# Binder design against a Gordonia TY-Chap domain

The target is a TY-Chap N-terminal domain-containing protein from Gordonia.

Target sequence: MTTEAYDDDFDGYDDQIAESWREFTADLAARLGDLRFGSFEFIDLAHPVGNREQLLIAFRANRAGRVRATVPKRALVGTRQPDWSQTQRTFEALDWRYLSRKDEYIREFGRRQLYQAAVQSITLLRGQWGVTHPSFLTLTDPISTVHPFSLTG

Starting minibinder sequence: SSSEKDIKRLRIILKLPSGEEVELSTELHPKDVKSIPKAQLFVHEAAEILEENGLDKKKTLEEILEEIEKISPKLAKVMESYVDYVLSA

All structures and binding effects here are computed predictions, not experimental findings.

## The first helix and the target's 47–49 loop

Step 1 combines Ile12→Lys, Gln40→Pro and His44→Tyr. Binder Ile12 has no steady target contact, Gln40 hydrogen-bonds to target Ser135 and touches Phe136, and His44 rests on target Pro48, bonding to its backbone. Predicted affinity is much lower, and the complex cannot be modelled reliably. Proline may disrupt the helix, though no replacement is isolated.

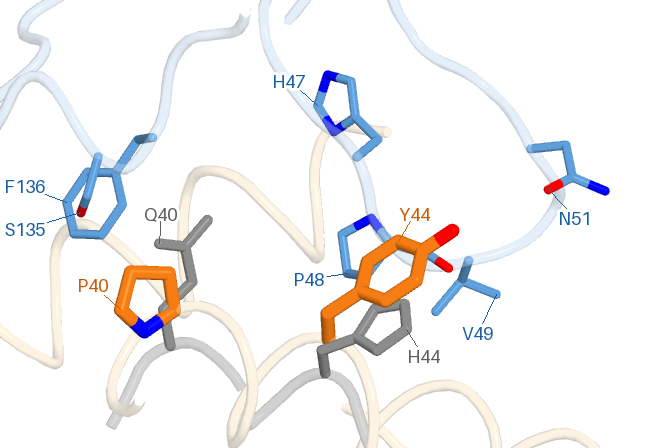
His44→Tyr and Gln40→Pro overlaid on the earlier pose near target Pro48, Ser135 and Phe136, with old side chains gray, new ones orange and target residues blue. Only one of the repeated predictions is pictured each time, with dashes for its possible hydrogen bonds; the discussion ignores those that don't recur across predictions.

Step 2 makes His44→Leu alone, replacing the binder's ring beside target Pro48. The modelled interaction gets stronger, and this becomes the best design so far. Leu44 lies against target His47, while binder Ser81 trades its hydrogen bond to target Thr132 for one to the Gly130 backbone, and Tyr85 gains target Val49. A nonpolar side chain may seat the helix better here.

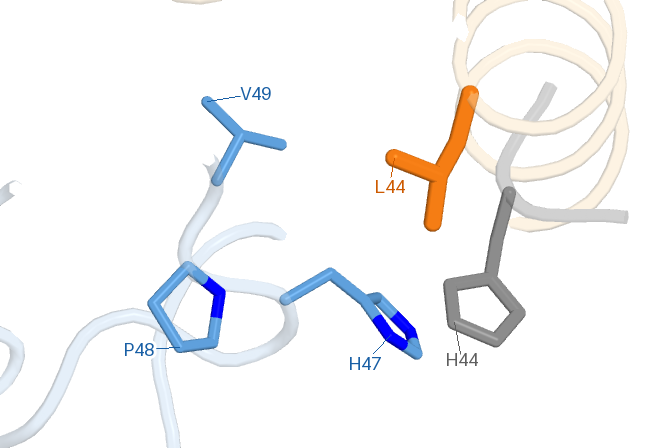
His44→Leu beside target His47, Pro48 and Val49.

## Around target Tyr13, Gln16 and His133

Step 3 pairs Val33→Glu with Leu75→Ile. Binder Val33 sits against target Tyr13, Gln16 and Ile17, with a backbone hydrogen bond to Gln16, while Leu75 grazes Tyr13. The calculation strongly disfavors the pair and finds no dependable pose. Burying a carboxylate at position 33 is a plausible cost.

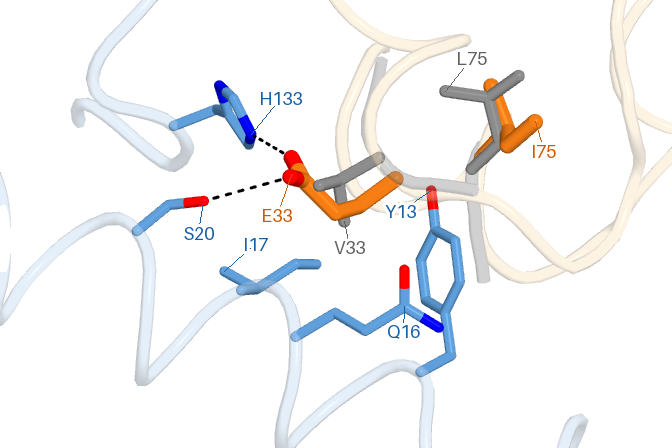
Val33→Glu and Leu75→Ile near target Tyr13, Gln16 and Ile17.

Step 4 tries Ile36→Leu and Ser88→Ala. Binder Ile36 contacts target His133 and Phe136, and Ser88 hydrogen-bonds to target Arg52 and touches Thr79. The pair is predicted to be very harmful, leaving the binder's placement uncertain. Alanine lacks serine's hydroxyl, which may matter beside Arg52.

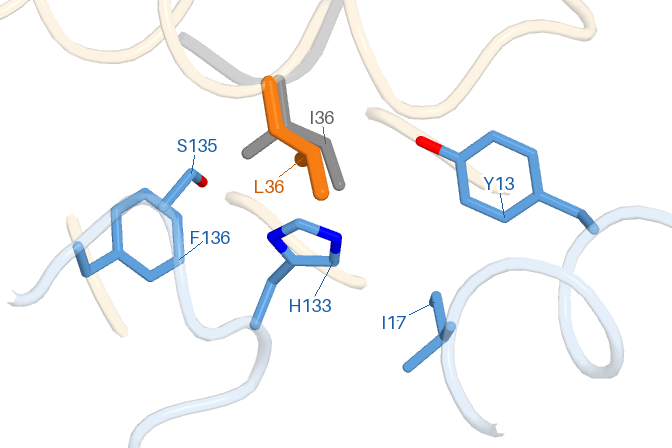
Ile36→Leu beside target His133 and Phe136.

In step 5, Val33→Leu lengthens the binder side chain that meets target Tyr13, Gln16 and Ile17. Predicted affinity falls sharply, and no reliable pose emerges. Both residues are hydrophobic, so the likely problem is shape: this niche seems too tight for leucine.

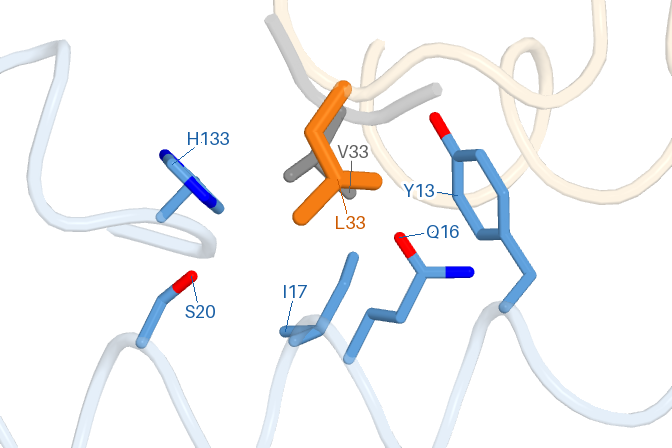
Val33→Leu among target Tyr13, Gln16 and Ile17.

Step 6 brings together Asp32→Ala, Lys74→Arg and Asp84→Lys. Binder Lys74 touches target Asp9 and Tyr13 and forms a salt bridge with Asp14. Binder Asp32 only brushes target Tyr13 and Gln16, as Asp84 does Thr79. The calculation strongly disfavors the set. Without a trustworthy pose, contacts cannot explain why.

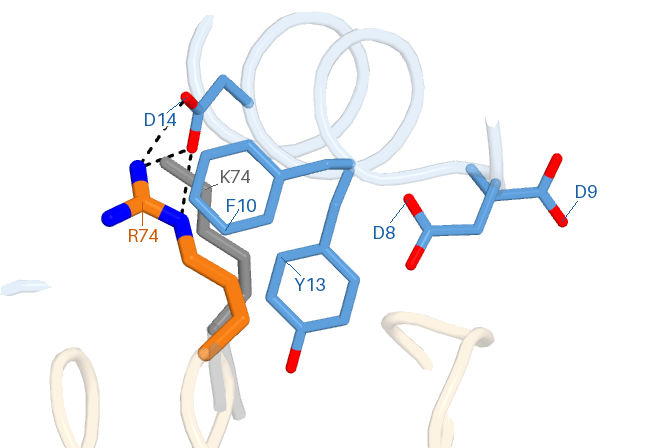
Lys74→Arg near target Asp9, Tyr13 and Asp14.

Step 7 makes Lys31→Asp and Ser88→Met. Binder Lys31 forms a salt bridge with target Asp11 and a backbone bond to Gln16, while Ser88 bonds to target Arg52 and touches Thr79. The modelled interaction gets much weaker. Asp31 keeps only the backbone bond, and Met88 only the Thr79 contact. Placing a negative charge near an acidic stretch could be costly, as could losing the Arg52 bonds.

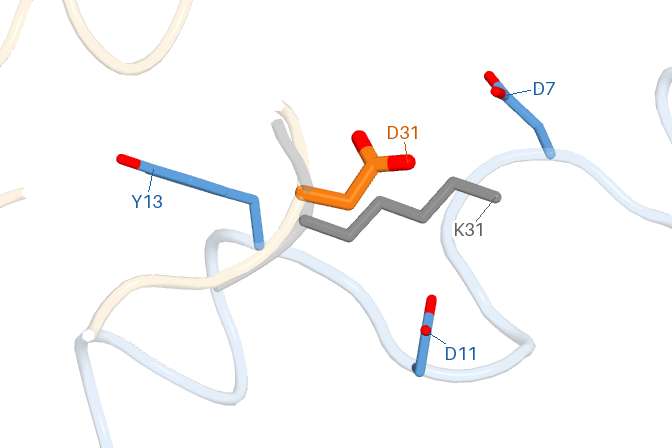
Lys31→Asp near target Asp7, Asp11 and Tyr13.

Step 8 combines Asp32→Ser, Ile36→Leu and Leu44→Tyr. Binder Asp32 lightly touches target Tyr13 and Gln16, Ile36 meets His133 and Phe136, and Leu44 meets His47. Predicted affinity is higher, and all three replacements carry forward. Ser32 and Leu36 keep the same partners, Tyr44 adds target Val49, and binder Val33 gains target His133. Removing a charge near the acidic target surface may help, but credit cannot be assigned. Leu36 is tolerated here, which casts suspicion on Ser88→Ala in step 4.

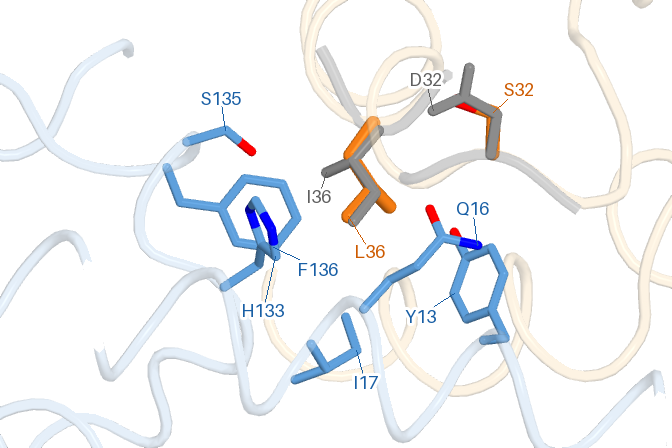
Ile36→Leu and Asp32→Ser near target Tyr13, Gln16, His133 and Phe136.

Step 9 tries Lys31→Phe, Tyr44→Asp and Lys74→Leu. Binder Lys31 and Lys74 form salt bridges with target Asp9 and Asp14 respectively, and Tyr44 covers target His47 and Val49. The set is predicted to be very harmful, with no credible pose. Lost charge pairing and lost nonpolar surface are both possible causes.

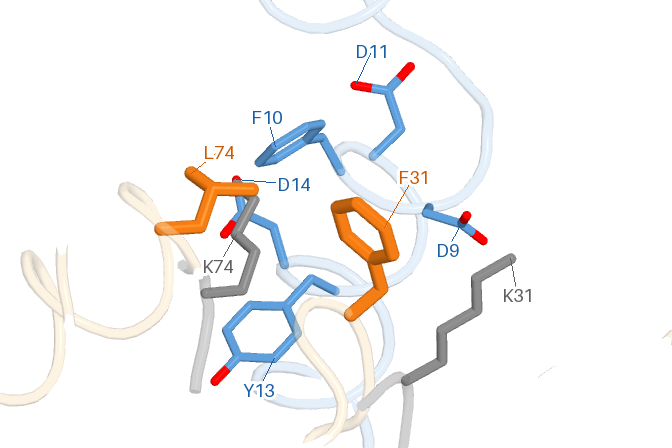
Lys31→Phe and Lys74→Leu near target Asp9, Phe10, Tyr13 and Asp14.

Step 10 pairs Val33→Thr with Leu41→Thr. Binder Val33 contacts target Tyr13, Gln16, Ile17 and His133, while Leu41 skims His47. Predicted affinity is far lower. Thr33 adds a hydrogen bond to Gln16 but loses Ile17 and His133, and binder Leu36 loses target Phe136. Thr41 still skims His47, though threonine's weaker helix preference might unsettle this segment.

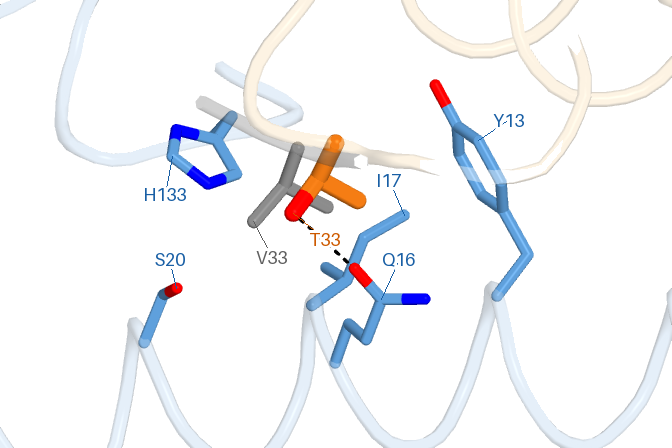
Val33→Thr among target Tyr13, Gln16, Ile17 and His133.

## The last helix, target Arg52 and Thr132

Step 11 makes Gln40→Tyr, Tyr85→Gln and Ala89→Tyr. Binder Gln40 touches target His47 and Phe136. Binder Tyr85 spans target Leu45, Pro48, Val49 and Arg52, hydrogen-bonding with the last two, and Ala89 grazes Val49 and Arg52. The calculation strongly disfavors the combination and cannot place it confidently. The new rings may crowd the interface, or Gln85 may be too polar.

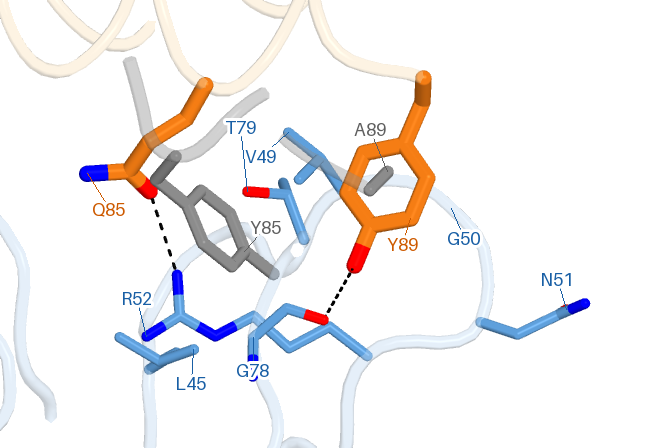
Tyr85→Gln and Ala89→Tyr near target Leu45, Val49 and Arg52.

Step 12 makes Tyr44→Leu and Tyr85→Leu. Binder Tyr44 contacts target His47 and Val49, and Tyr85 spans Leu45, Pro48, Val49 and Arg52. The modelled interaction gets stronger, making this the best design so far. Leu44 keeps only His47, and Leu85 only Arg52. Elsewhere, binder Gln40 bonds to target Ser135, Leu41 meets His47 and Tyr82 regains Phe136, although binder Val33 loses target Ile17 and Leu36 loses Phe136. Smaller side chains may let the helices settle better, but neither replacement is isolated.

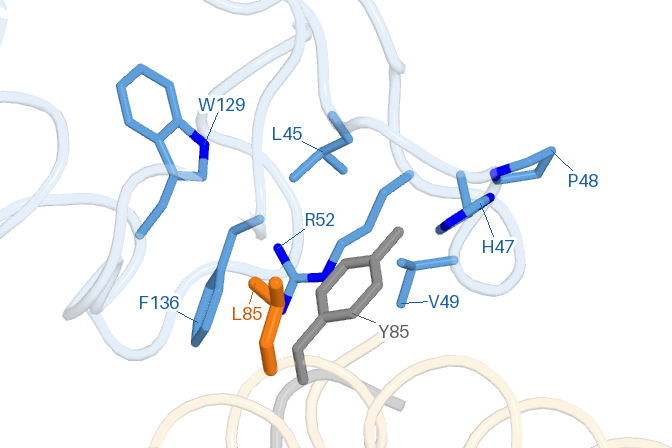
Tyr85→Leu near target Leu45, Pro48, Val49 and Arg52.

Step 13, Asp84→Ala, changes a binder residue with no lasting target contact. It is predicted to be harmless but no improvement, and is not kept. Ala84 also stays clear of the target, which probably explains the tolerance, though binder Val78 loses its backbone bond to target Thr132.

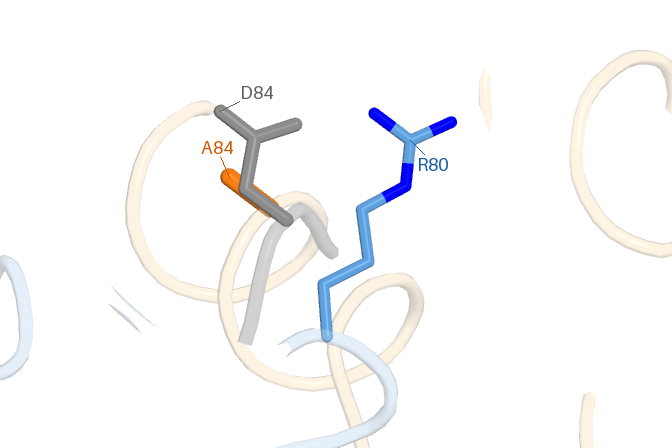
Asp84→Ala near target Arg80.

Step 14 is Ser81→Gln. Binder Ser81 nestles against target Thr132, hydrogen-bonding to it and to the Gly130 backbone. Predicted affinity is much lower, and the pose becomes unreliable. Glutamine can also form hydrogen bonds, but is probably too long for this close approach.

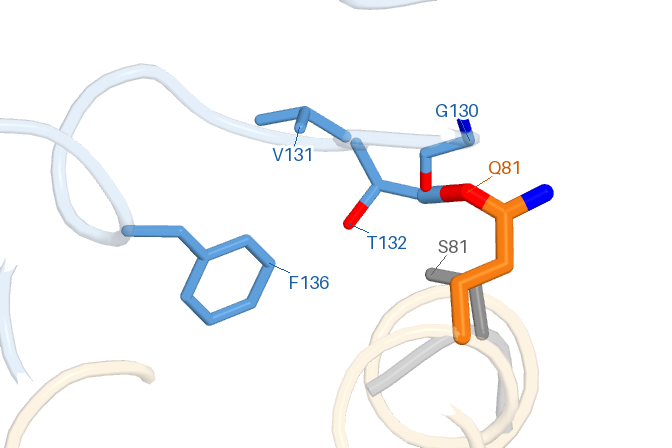
Ser81→Gln beside target Gly130 and Thr132.

## Target Tyr13 and its neighbors

Step 15 tests Val33→Thr alone, where binder Val33 touches target Tyr13, Gln16 and His133. Predicted affinity is about unchanged, so valine stays. Thr33 keeps those contacts and adds a hydrogen bond to Gln16. Its valine-like shape probably explains the fit, and points to Leu41→Thr as the liability in step 10, although the backgrounds differ.

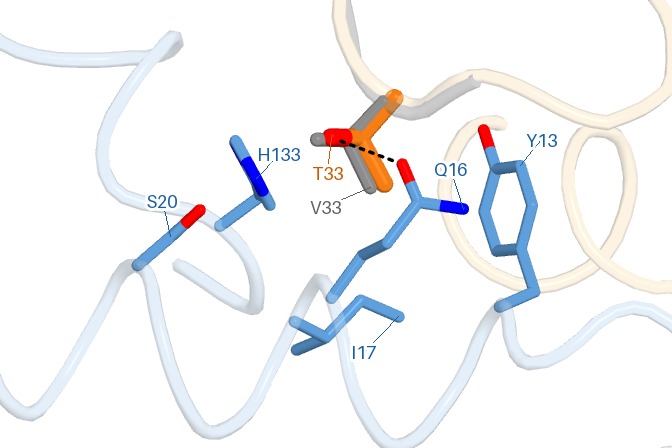
Val33→Thr beside target Tyr13, Gln16 and His133.

In step 16, Leu36→Tyr replaces a binder side chain resting on target His133. The calculation strongly disfavors it and yields no convincing pose. A space that accepts isoleucine or leucine may be too small for an aromatic ring.

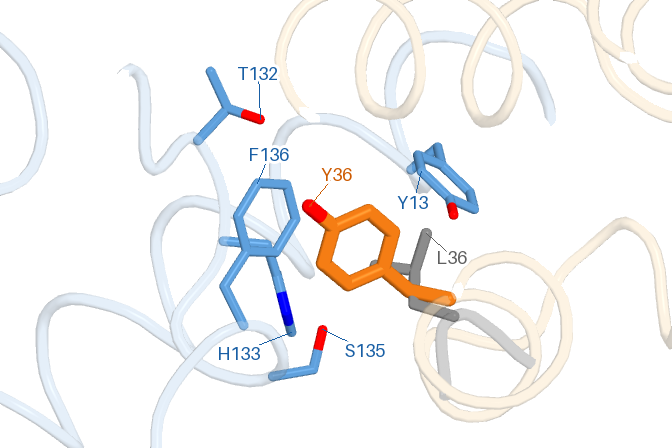
Leu36→Tyr overlaid on the earlier pose near target His133, Ser135 and Phe136.

Step 17 isolates Lys74→Arg. Binder Lys74 lies along target Phe10, Tyr13 and Asp14, forming a salt bridge with Asp14. The modelled interaction is essentially unchanged, and lysine stays. Arg74 loses Phe10 but keeps Tyr13 and the salt bridge, suggesting that either positive side chain serves and that the other replacements drove step 6.

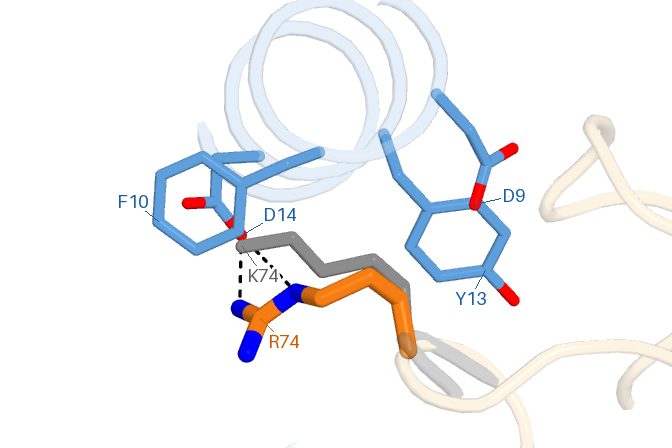
Lys74→Arg near target Phe10, Tyr13 and Asp14.

## The whole interface

The overall best design comes from step 12 and carries Asp32→Ser, Ile36→Leu, His44→Leu and Tyr85→Leu. Its predicted affinity is far higher than the starting design's, and its interface is modelled with confidence.

Final sequence: SSSEKDIKRLRIILKLPSGEEVELSTELHPKSVKSLPKAQLFVLEAAEILEENGLDKKKTLEEILEEIEKISPKLAKVMESYVDLVLSA

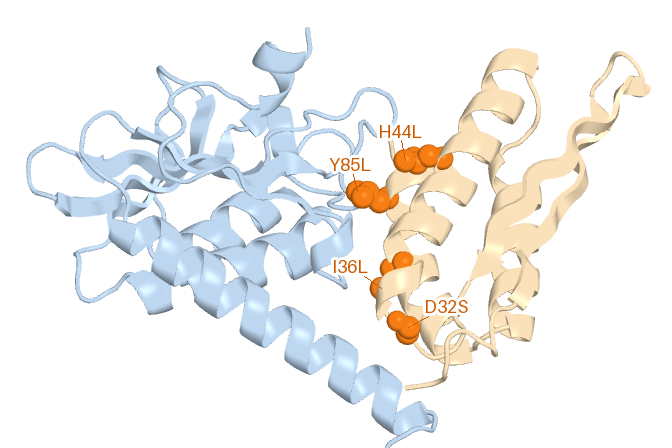
The final complex, with the target pale blue, the binder pale orange and side chains that differ from the start as orange spheres.

The predictions favor compact side chains on the binder's first helix: valine or threonine at 33 against target Tyr13, Gln16 and His133, leucine or isoleucine at 36 against His133, and leucine at 41 and 44 against His47. Binder Gln40 hydrogen-bonds to target Ser135 and joins Val78 and Tyr82 around target Phe136.

On the last helix, they favor a positive charge at 74 for target Asp14, serine at 81 for Gly130 and Thr132, and Leu85 with Ser88 beside Arg52. Position 84 tolerates alanine.

The clearest things to avoid are larger side chains at 33, 36 and 81, each strongly disfavored in a single replacement. Proline at 40, acidic residues at 31, 33 or 44, and loss of Ser88 also look risky, though that evidence comes only from combined replacements.